The target is a DNA primase/polymerase bifunctional N-terminal domain-containing protein.

Target sequence: MKSFPAALAERPRWVRRTAAKRPITTRWQPASSTDPATWTTYEAAKSSSAGAGLGFVLGDGIGCWDLDHCISDGVLAPWAREFIEGFGFPILVEVSQSGEGVHVFVEAPEGPGRVIRDGERCIEFYSTGRYIAVTGNKLKL

Starting minibinder: MPRFARPLNRRERRAWHEAWAEFLAALNSQNATIGKGPSSDAAGDGDDGVLQIRISIPRLLQLQRQMRRRFQRLLA

Predicted structure:
């Protein structure tokens, strides 16, 4: 459950993160989603005890959809199921730390982020300039 | 079936990028404006322009289906 796909694991874009989802280095120093000097390898980040978990810095052809509040009482909303299944080739689909959201990692070119709103519903997409607090909790569909 | 993606070959990657570009262009036509996005990074790094897009979920799903059909046609 804690392993990540090679497409993510092979890239030196890993950080640790605090319980509050702030990025930090393996030495408990601030990290930045835009400063590669603060990133490390998957193995170094995985073996570290700094903070509360791992983060992956988006870029280099890796983007992520963040579907917030799409799981309620353990049930994935039908719109989210269709959206996730519609990608066909996701790199990874995982449940967020809160248990209520989904991260869909995809191959995508770098470009501006997007916040998509339908009333109070919000979907985000980033492919640079941001990091994702990863869980490795693969979504079972 | 496994949920993990395999690496795309060059033909698949080109087709995916083309279908993806069309999908993003269609999203931008939904009266996108530029603003600051939510910050998940405490480093305070740039609020580089984040496209704010208002679209219904059903229409978003329609655009995604169009992207998937385009990708499949490009591979045919």
């Amino acid at each position: 459950m804690k392993s990540f796909p090679a497409a993510l694991a092979e890239r030196p874009r890993w950080v640790r993160r605090t319980a509050a989802k702030r990025p930090i280095t393996t030495r408990w120093q601030p990290a930045s989603s835009t400063d590669p000097a603060t990133w490390t390898t998957y193995e170094a980040a995985k073996s570290s005890s700094a903070g509360a978990g791992l983060g992956f810095v988006l870029g280099d052809g890796i983007g992520c959809w963040d579907l917030d509040h799409c799981i309620s009482d353990g049930v994935l909303a039908p719109w989210a199921r269709e959206f996730i299944e519609g990608f066909g080739f996701p790199i990874l689909v995982e449940v967020s730390q809160s248990g209520e959201g989904v991260h869909v990692f995809v191959e995508a070119p770098e470009g501006p982020g997007r916040v998509i709103r339908d009333g109070e519903r919000c979907i985000e997409f980033y492919s640079t300039g941001r990091y994702i607090a990863v869980t490795g909790n693969k979504l079972k569909l | 079936m496994p949920r993990f993606a395999r690496p795309l070959n060059r033909r698949e990657r080109r087709a995916w990028h083309e279908a993806w570009a069309e999908f993003l262009a269609a999203l931008n036509s939904q009266n996108a404006t530029i603003g600051k996005g939510p910050s998940s990074d405490a480093a305070g790094d740039g609020d580089d322009g984040v496209l704010q897009i208002r679209i219904s979920i059903p229409r978003l799903l329609q655009l995604q289906r169009q992207m998937r059909r385009r990708f499949q046609r490009l591979l045919a």

Every structure here is predicted, and every effect rests on a computed assessment of the interface rather than a measurement.

## Mutant 1

Pro58→Val, Leu61→Phe and Gln64→Met, all in the binder's second helix, rank lower than the starting design, which remains the parent. Met64 reaches target Phe87 but cannot make glutamine's hydrogen bond to the target's Phe83 backbone, a plausible cost. Phe61 keeps leucine's partners, and position 58 contributes little contact either way.

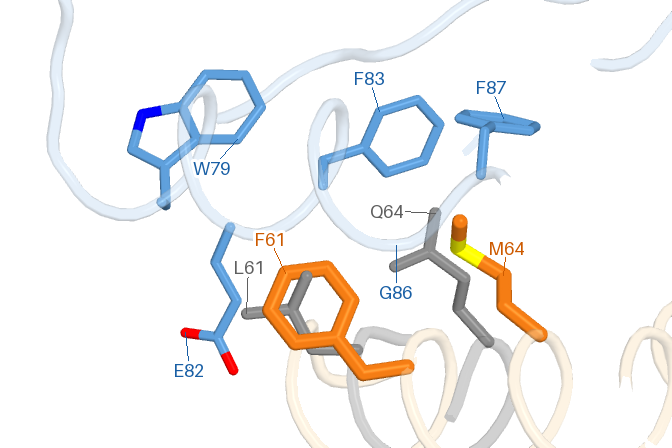
Gln64→Met and Leu61→Phe near target Glu82, Phe83 and Phe87, with old side chains gray, new ones orange and target residues blue. In every panel, a dashed line is a polar contact in that particular model; the text goes by what most predictions agree on, which may be fewer bonds.

## Mutant 2

With Asp45→Asn, Ile57→Leu and Leu60→Lys, the design ranks far lower. It cannot be placed reliably on the target, so only the old contacts offer clues. Leu60 lies against target Phe83 and Ile116, where burying a charge would probably be costly, though the other substitutions also alter interface residues.

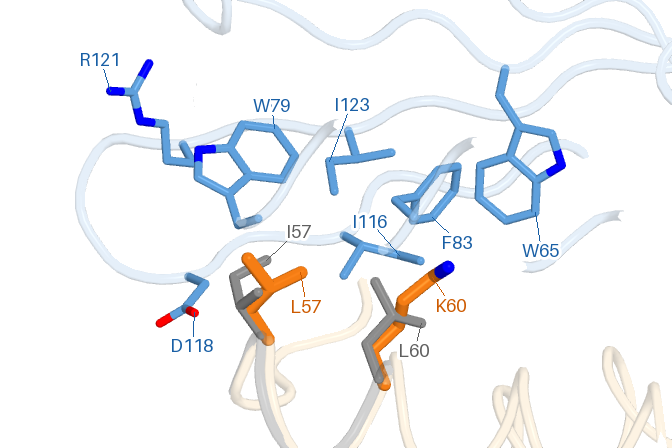
Ile57→Leu and Leu60→Lys, with target Trp79, Phe83, Ile116 and Asp118.

## Mutant 3

Phe4→Asp, Phe23→Ile and Leu61→Phe together rank far below the parent. In the first helix, Ile23 loses the ring's contact with target Trp65, while Asp4 gives up a glancing touch on target Pro90 and Ile91. Phe61 retains its neighbours, so lost hydrophobic contact elsewhere may explain the drop.

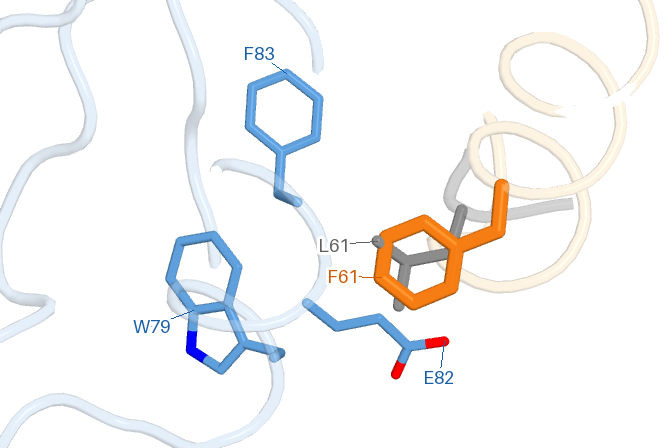
Leu61→Phe beside target Trp79, Glu82 and Phe83.

## Mutant 4

Combining Arg54→Glu, Ile55→Trp and Leu61→Phe gives a much lower rank. On the binder's strand, position 54 still only grazes target Arg117, and 55 keeps its backbone hydrogen bond to it. Phe61 takes over contact with target Trp79 from binder Ile57, perhaps through crowding, but these shifts hardly explain so large a loss.

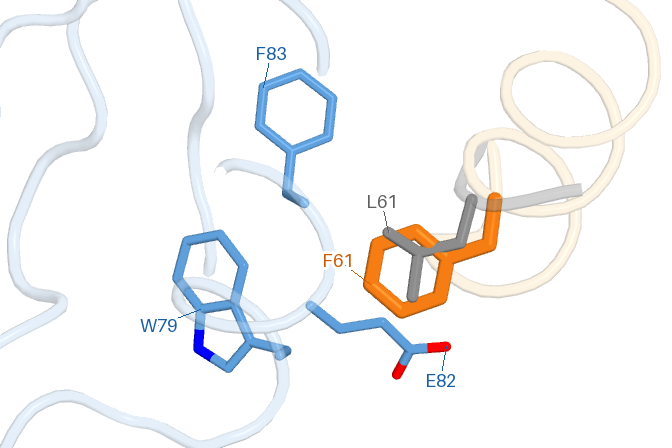
Leu61→Phe in this mutant, with target Trp79, Glu82 and Phe83.

## Mutant 5

Three aromatic substitutions, Gln52→Tyr, Ile53→Phe and Leu60→Trp, rank lower. Tyr52 gains packing against target Val115, and Trp60 against target Trp65. However, Phe53 loses a backbone hydrogen bond to target Arg117, and binder Trp20 loses target Ala108, Pro109 and Phe125. The added bulk may unsettle both strand pairing and helix packing.

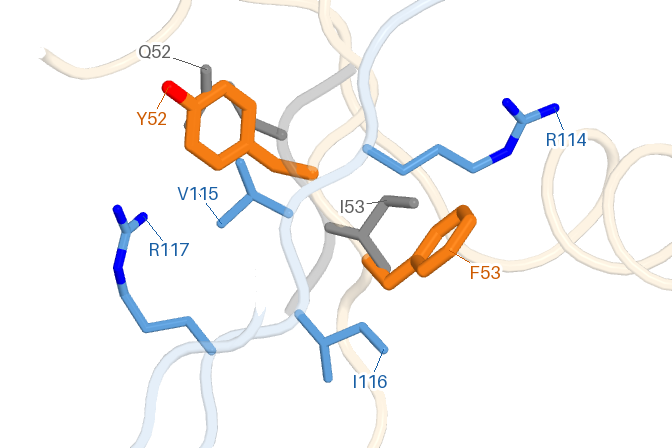
Ile53→Phe and Gln52→Tyr along target Arg114 to Arg117.

## Mutant 6

The mutant carrying Arg3→Asn, Ala5→Gly and Phe71→Ile ranks higher and becomes the parent. In the N-terminal loop, Gly5 keeps the backbone hydrogen bond to target Pro90 and adds one to Ile91, possibly thanks to glycine's conformational freedom. Asn3 makes no lasting contact, and Ile71 mostly releases target Phe89. The first helix, though, gains contacts with target Phe89, Val106 and Glu107, so the credit cannot be assigned to one substitution.

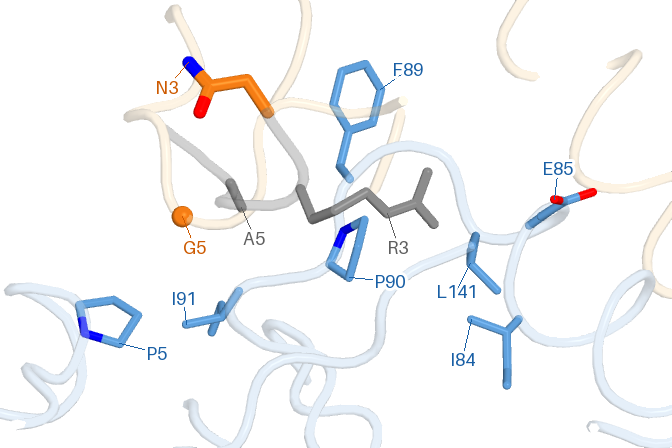
Ala5→Gly and Arg3→Asn near target Phe89, Pro90 and Ile91.

## Mutant 7

Leu24→Met, Leu27→Ile and Gly49→Leu rank higher, and all are carried forward. From the first helix, Leu24 reaches only target Arg114, whereas the longer, flexible methionine also meets Trp65 and Phe125, suggesting a better fit to this aromatic patch. Positions 27 and 49 keep their contacts. A new salt bridge between binder Asp48 and target Arg130 may contribute too.

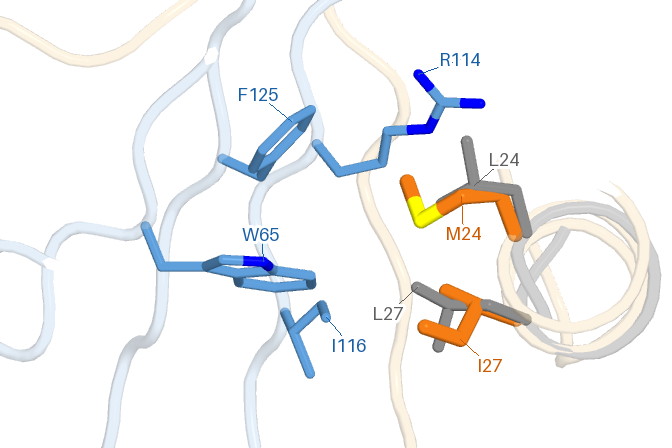
Leu24→Met and Leu27→Ile with target Trp65, Arg114, Ile116 and Phe125.

## Mutant 8

Phe4→Ile, Gly37→Pro and Gln64→His leave the rank about unchanged. His64 preserves the hydrogen bond to the target's Phe83 backbone, unlike the earlier methionine, and adds one to Phe87. Losses may offset this: Ile4 lacks phenylalanine's contacts with target Val93 and Leu141, and the binder's long loop loses two polar links to target Arg130.

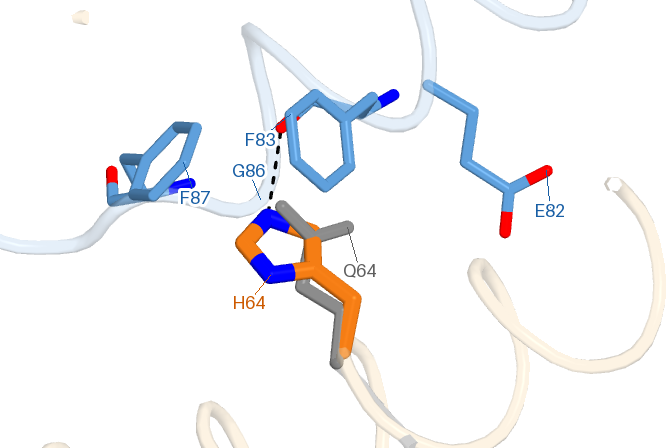
Gln64→His beside target Phe83, Gly86 and Phe87.

## Mutant 9

After Trp16→His, Leu51→Asp and Leu60→Trp, the design ranks far lower. The smaller His16 loses target Phe87 and Val106, and Asp51 trades packing on target Pro112 for a salt bridge to Arg114. Trp60 again reaches target Trp65, while binder Met24 loses both that residue and Phe125. The new charge pair apparently cannot compensate for disturbed hydrophobic packing.

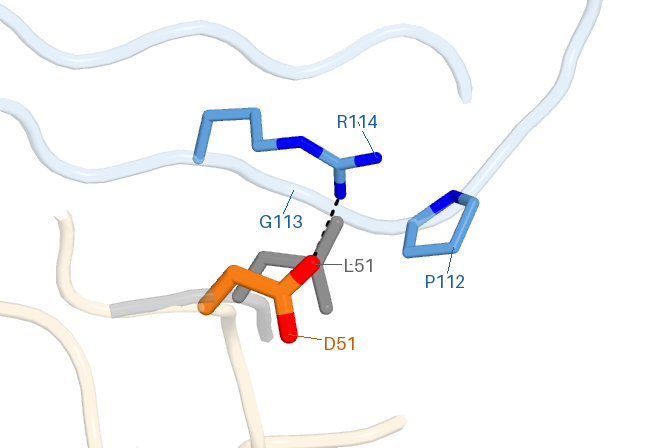
Leu51→Asp with target Pro112, Gly113 and Arg114.

## Mutant 10

The loop substitutions Arg6→Leu, Leu8→Trp and Asp41→Tyr rank about level with the parent. Tyr41 exchanges a salt bridge to target Lys21 for a hydrogen bond, removes a negative charge near target Asp66 and Asp68, and rests on Tyr131 and Ala133. Any benefit may be cancelled as binder positions 6, 8 and 12 lose touch with target Phe89.

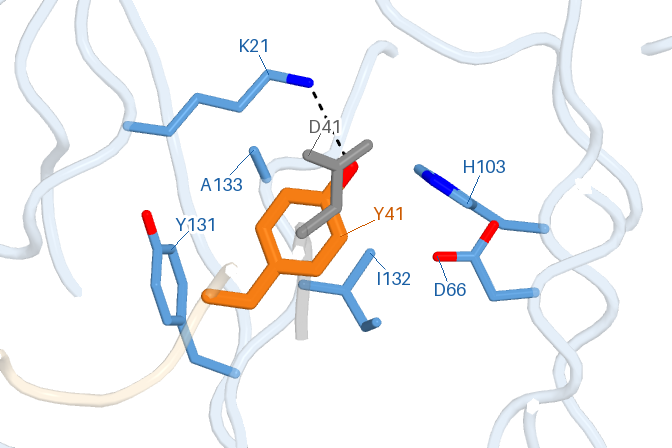
Asp41→Tyr near target Lys21, Asp66 and Tyr131, with the old binder overlaid on the new pose.

## Mutant 11

Phe4→Ile, Asn28→Asp and Ala43→Val produce a higher-ranking design, the new parent. Asp28, in the first helix, turns a hydrogen bond with target Arg114 into a salt bridge, a plausible source of the gain. Ile4 now lies against target Pro90, Leu92 and Val93, a fuller fit than in mutant 8. Val43 keeps alanine's packing and backbone bond with target Tyr131.

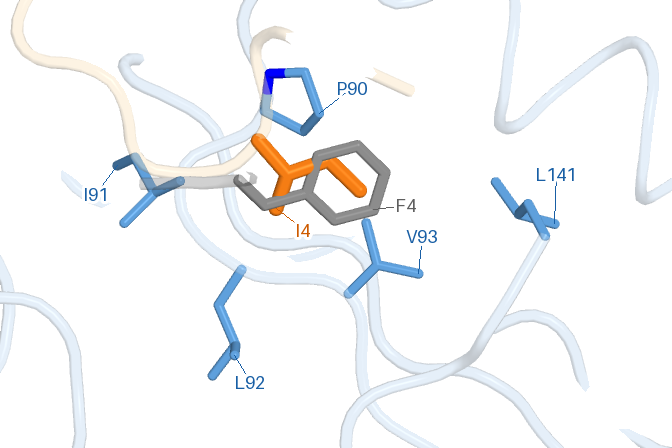
Phe4→Ile among target Pro90, Leu92, Val93 and Leu141.

## Mutant 12

With Gln52→Leu, Pro58→Asn and Leu61→Arg, the rank scarcely moves. Arg61 gives up target Phe83 and forms a salt bridge with Glu82, but binder Arg65 loses its own bridge to that glutamate, so one pair seems simply to replace another. Leu52 still covers target Val115, and Asn58 finds no stable partner.

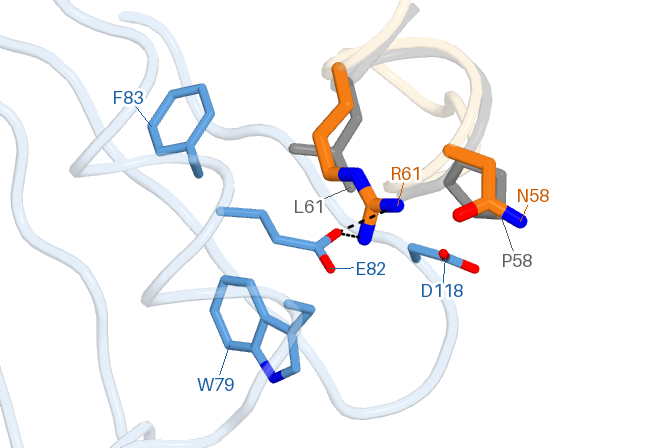
Leu61→Arg and Pro58→Asn near target Glu82, Phe83 and Asp118.

## Mutant 13

Glu12→Arg, Ile27→Leu and Val50→Pro rank lower. All three keep their target partners, so the direct contacts offer no explanation. Proline may strain the binder's strand, and there are losses farther away: binder Trp16 leaves target Phe89, and binder Met67 leaves target Phe87.

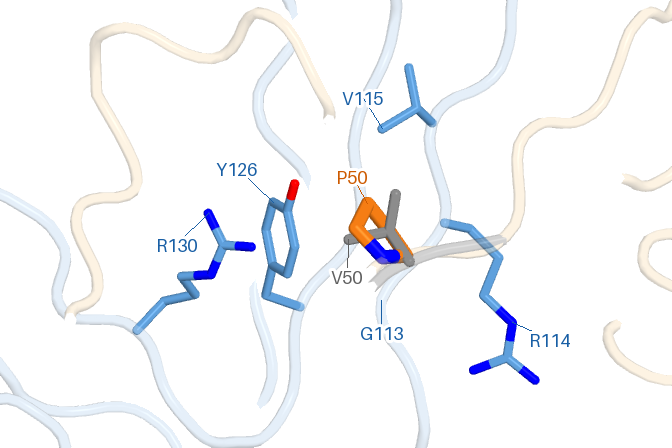
Val50→Pro beside target Gly113, Arg114 and Val115.

## Mutant 14

Glu12→Asp, Trp20→Tyr and Leu51→Pro roughly tie with the parent. Tyr20 loses target Val106 but stays against Trp65, Ala108 and Phe125 and hydrogen-bonds to Trp65, suggesting that another aromatic can serve here. Asp12 keeps target Phe89. Pro51, lacking an amide hydrogen, loses the backbone bond to target Gly113 along with leucine's packing, perhaps balanced by new hydrogen bonds elsewhere.

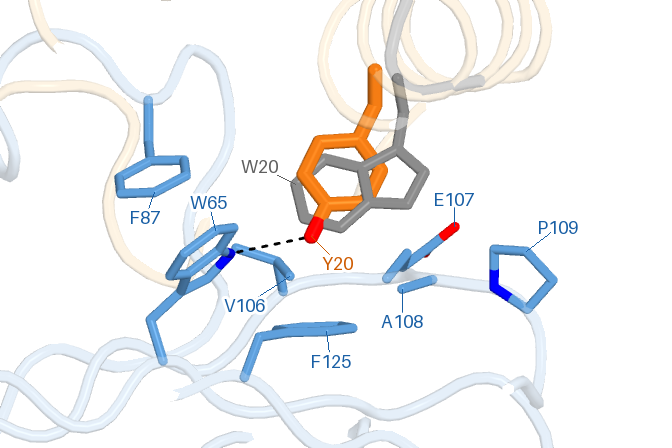
Trp20→Tyr with target Trp65, Val106, Ala108 and Phe125.

## Mutant 15

The combination of Met24→Phe, Pro38→Asp and Gln52→Tyr ranks far lower. Phe24 and Tyr52 keep their predecessors' partners, although the rings may fit less comfortably. The clearer change is in the long loop, where Asp38 loses proline's packing on target Val115 and its backbone hydrogen bond to Arg130. The binder's N-terminus also sheds contacts.

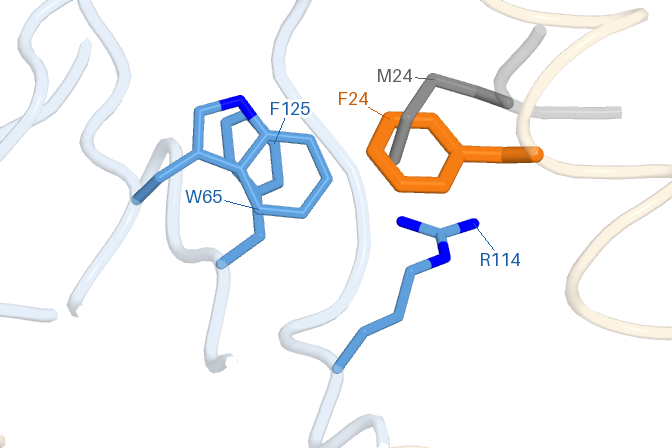
Met24→Phe against target Trp65, Arg114 and Phe125.

## Mutant 16

Asn3→Lys, Val50→Tyr and Ile57→Tyr rank below the parent. By now Asn3 hydrogen-bonds to the target's Gly88 backbone and leans on Phe89, and lysine does neither, which may be the cost. Tyr50 keeps valine's partners. Tyr57 adds contacts with target Cys122 and Ile123, showing that extra local contacts need not improve the whole design.

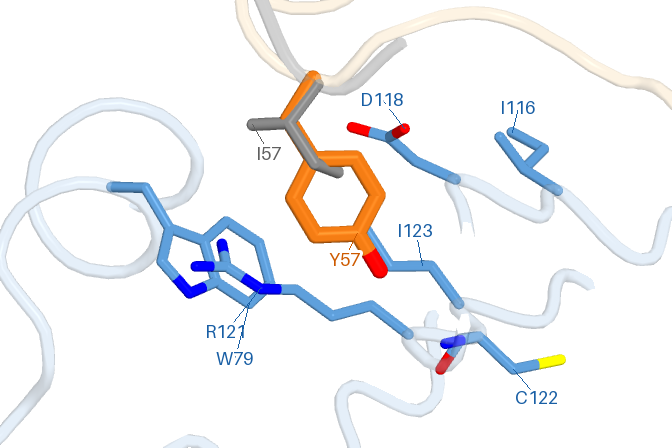
Ile57→Tyr among target Trp79, Asp118, Arg121, Cys122 and Ile123.

## What the predictions favor

The best design is mutant 11, which also carries the substitutions of mutants 6 and 7 and ranks far higher than the start, with a confidently predicted interface.

Final sequence: MPNIGRPLNRRERRAWHEAWAEFMAAIDSQNATIGKGPSSDAVGDGDDLVLQIRISIPRLLQLQRQMRRRIQRLLA

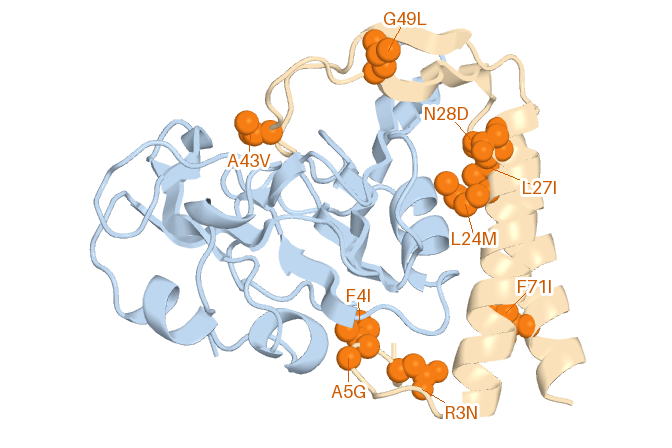
The final complex, with the target pale blue, the binder pale orange and side chains that differ from the start as orange spheres.

Because substitutions always come in groups, preferences at single positions are inferences. The predictions favor a hydrophobic first helix, with aromatics at 16, 20 and 23 and methionine at 24 covering target Trp65, Phe87, Val106 and Phe125. Complementary charges flank it: binder Arg13 meets target Glu107, and binder Asp28 meets target Arg114. The second helix suits aliphatic side chains at 57 and 60, against target Trp79 and Phe83, and a hydrogen-bond donor at 64.

Backbone pairing also carries the interface. Binder positions 51, 53 and 55 pair with target Gly113, Val115 and Arg117, while Gly5, beside a hydrophobic residue at 4, pairs with target Pro90 and Ile91. In the long loop, Pro38 and Val43 hold target Arg130 and Tyr131.

The choices to avoid appear only in lower-ranking mutants: lysine or tryptophan at 60, phenylalanine at 61, aromatics along the strand, smaller residues at 16 or 23, and aspartate at 38. The predictions favor new contacts that leave the central hydrophobic packing intact.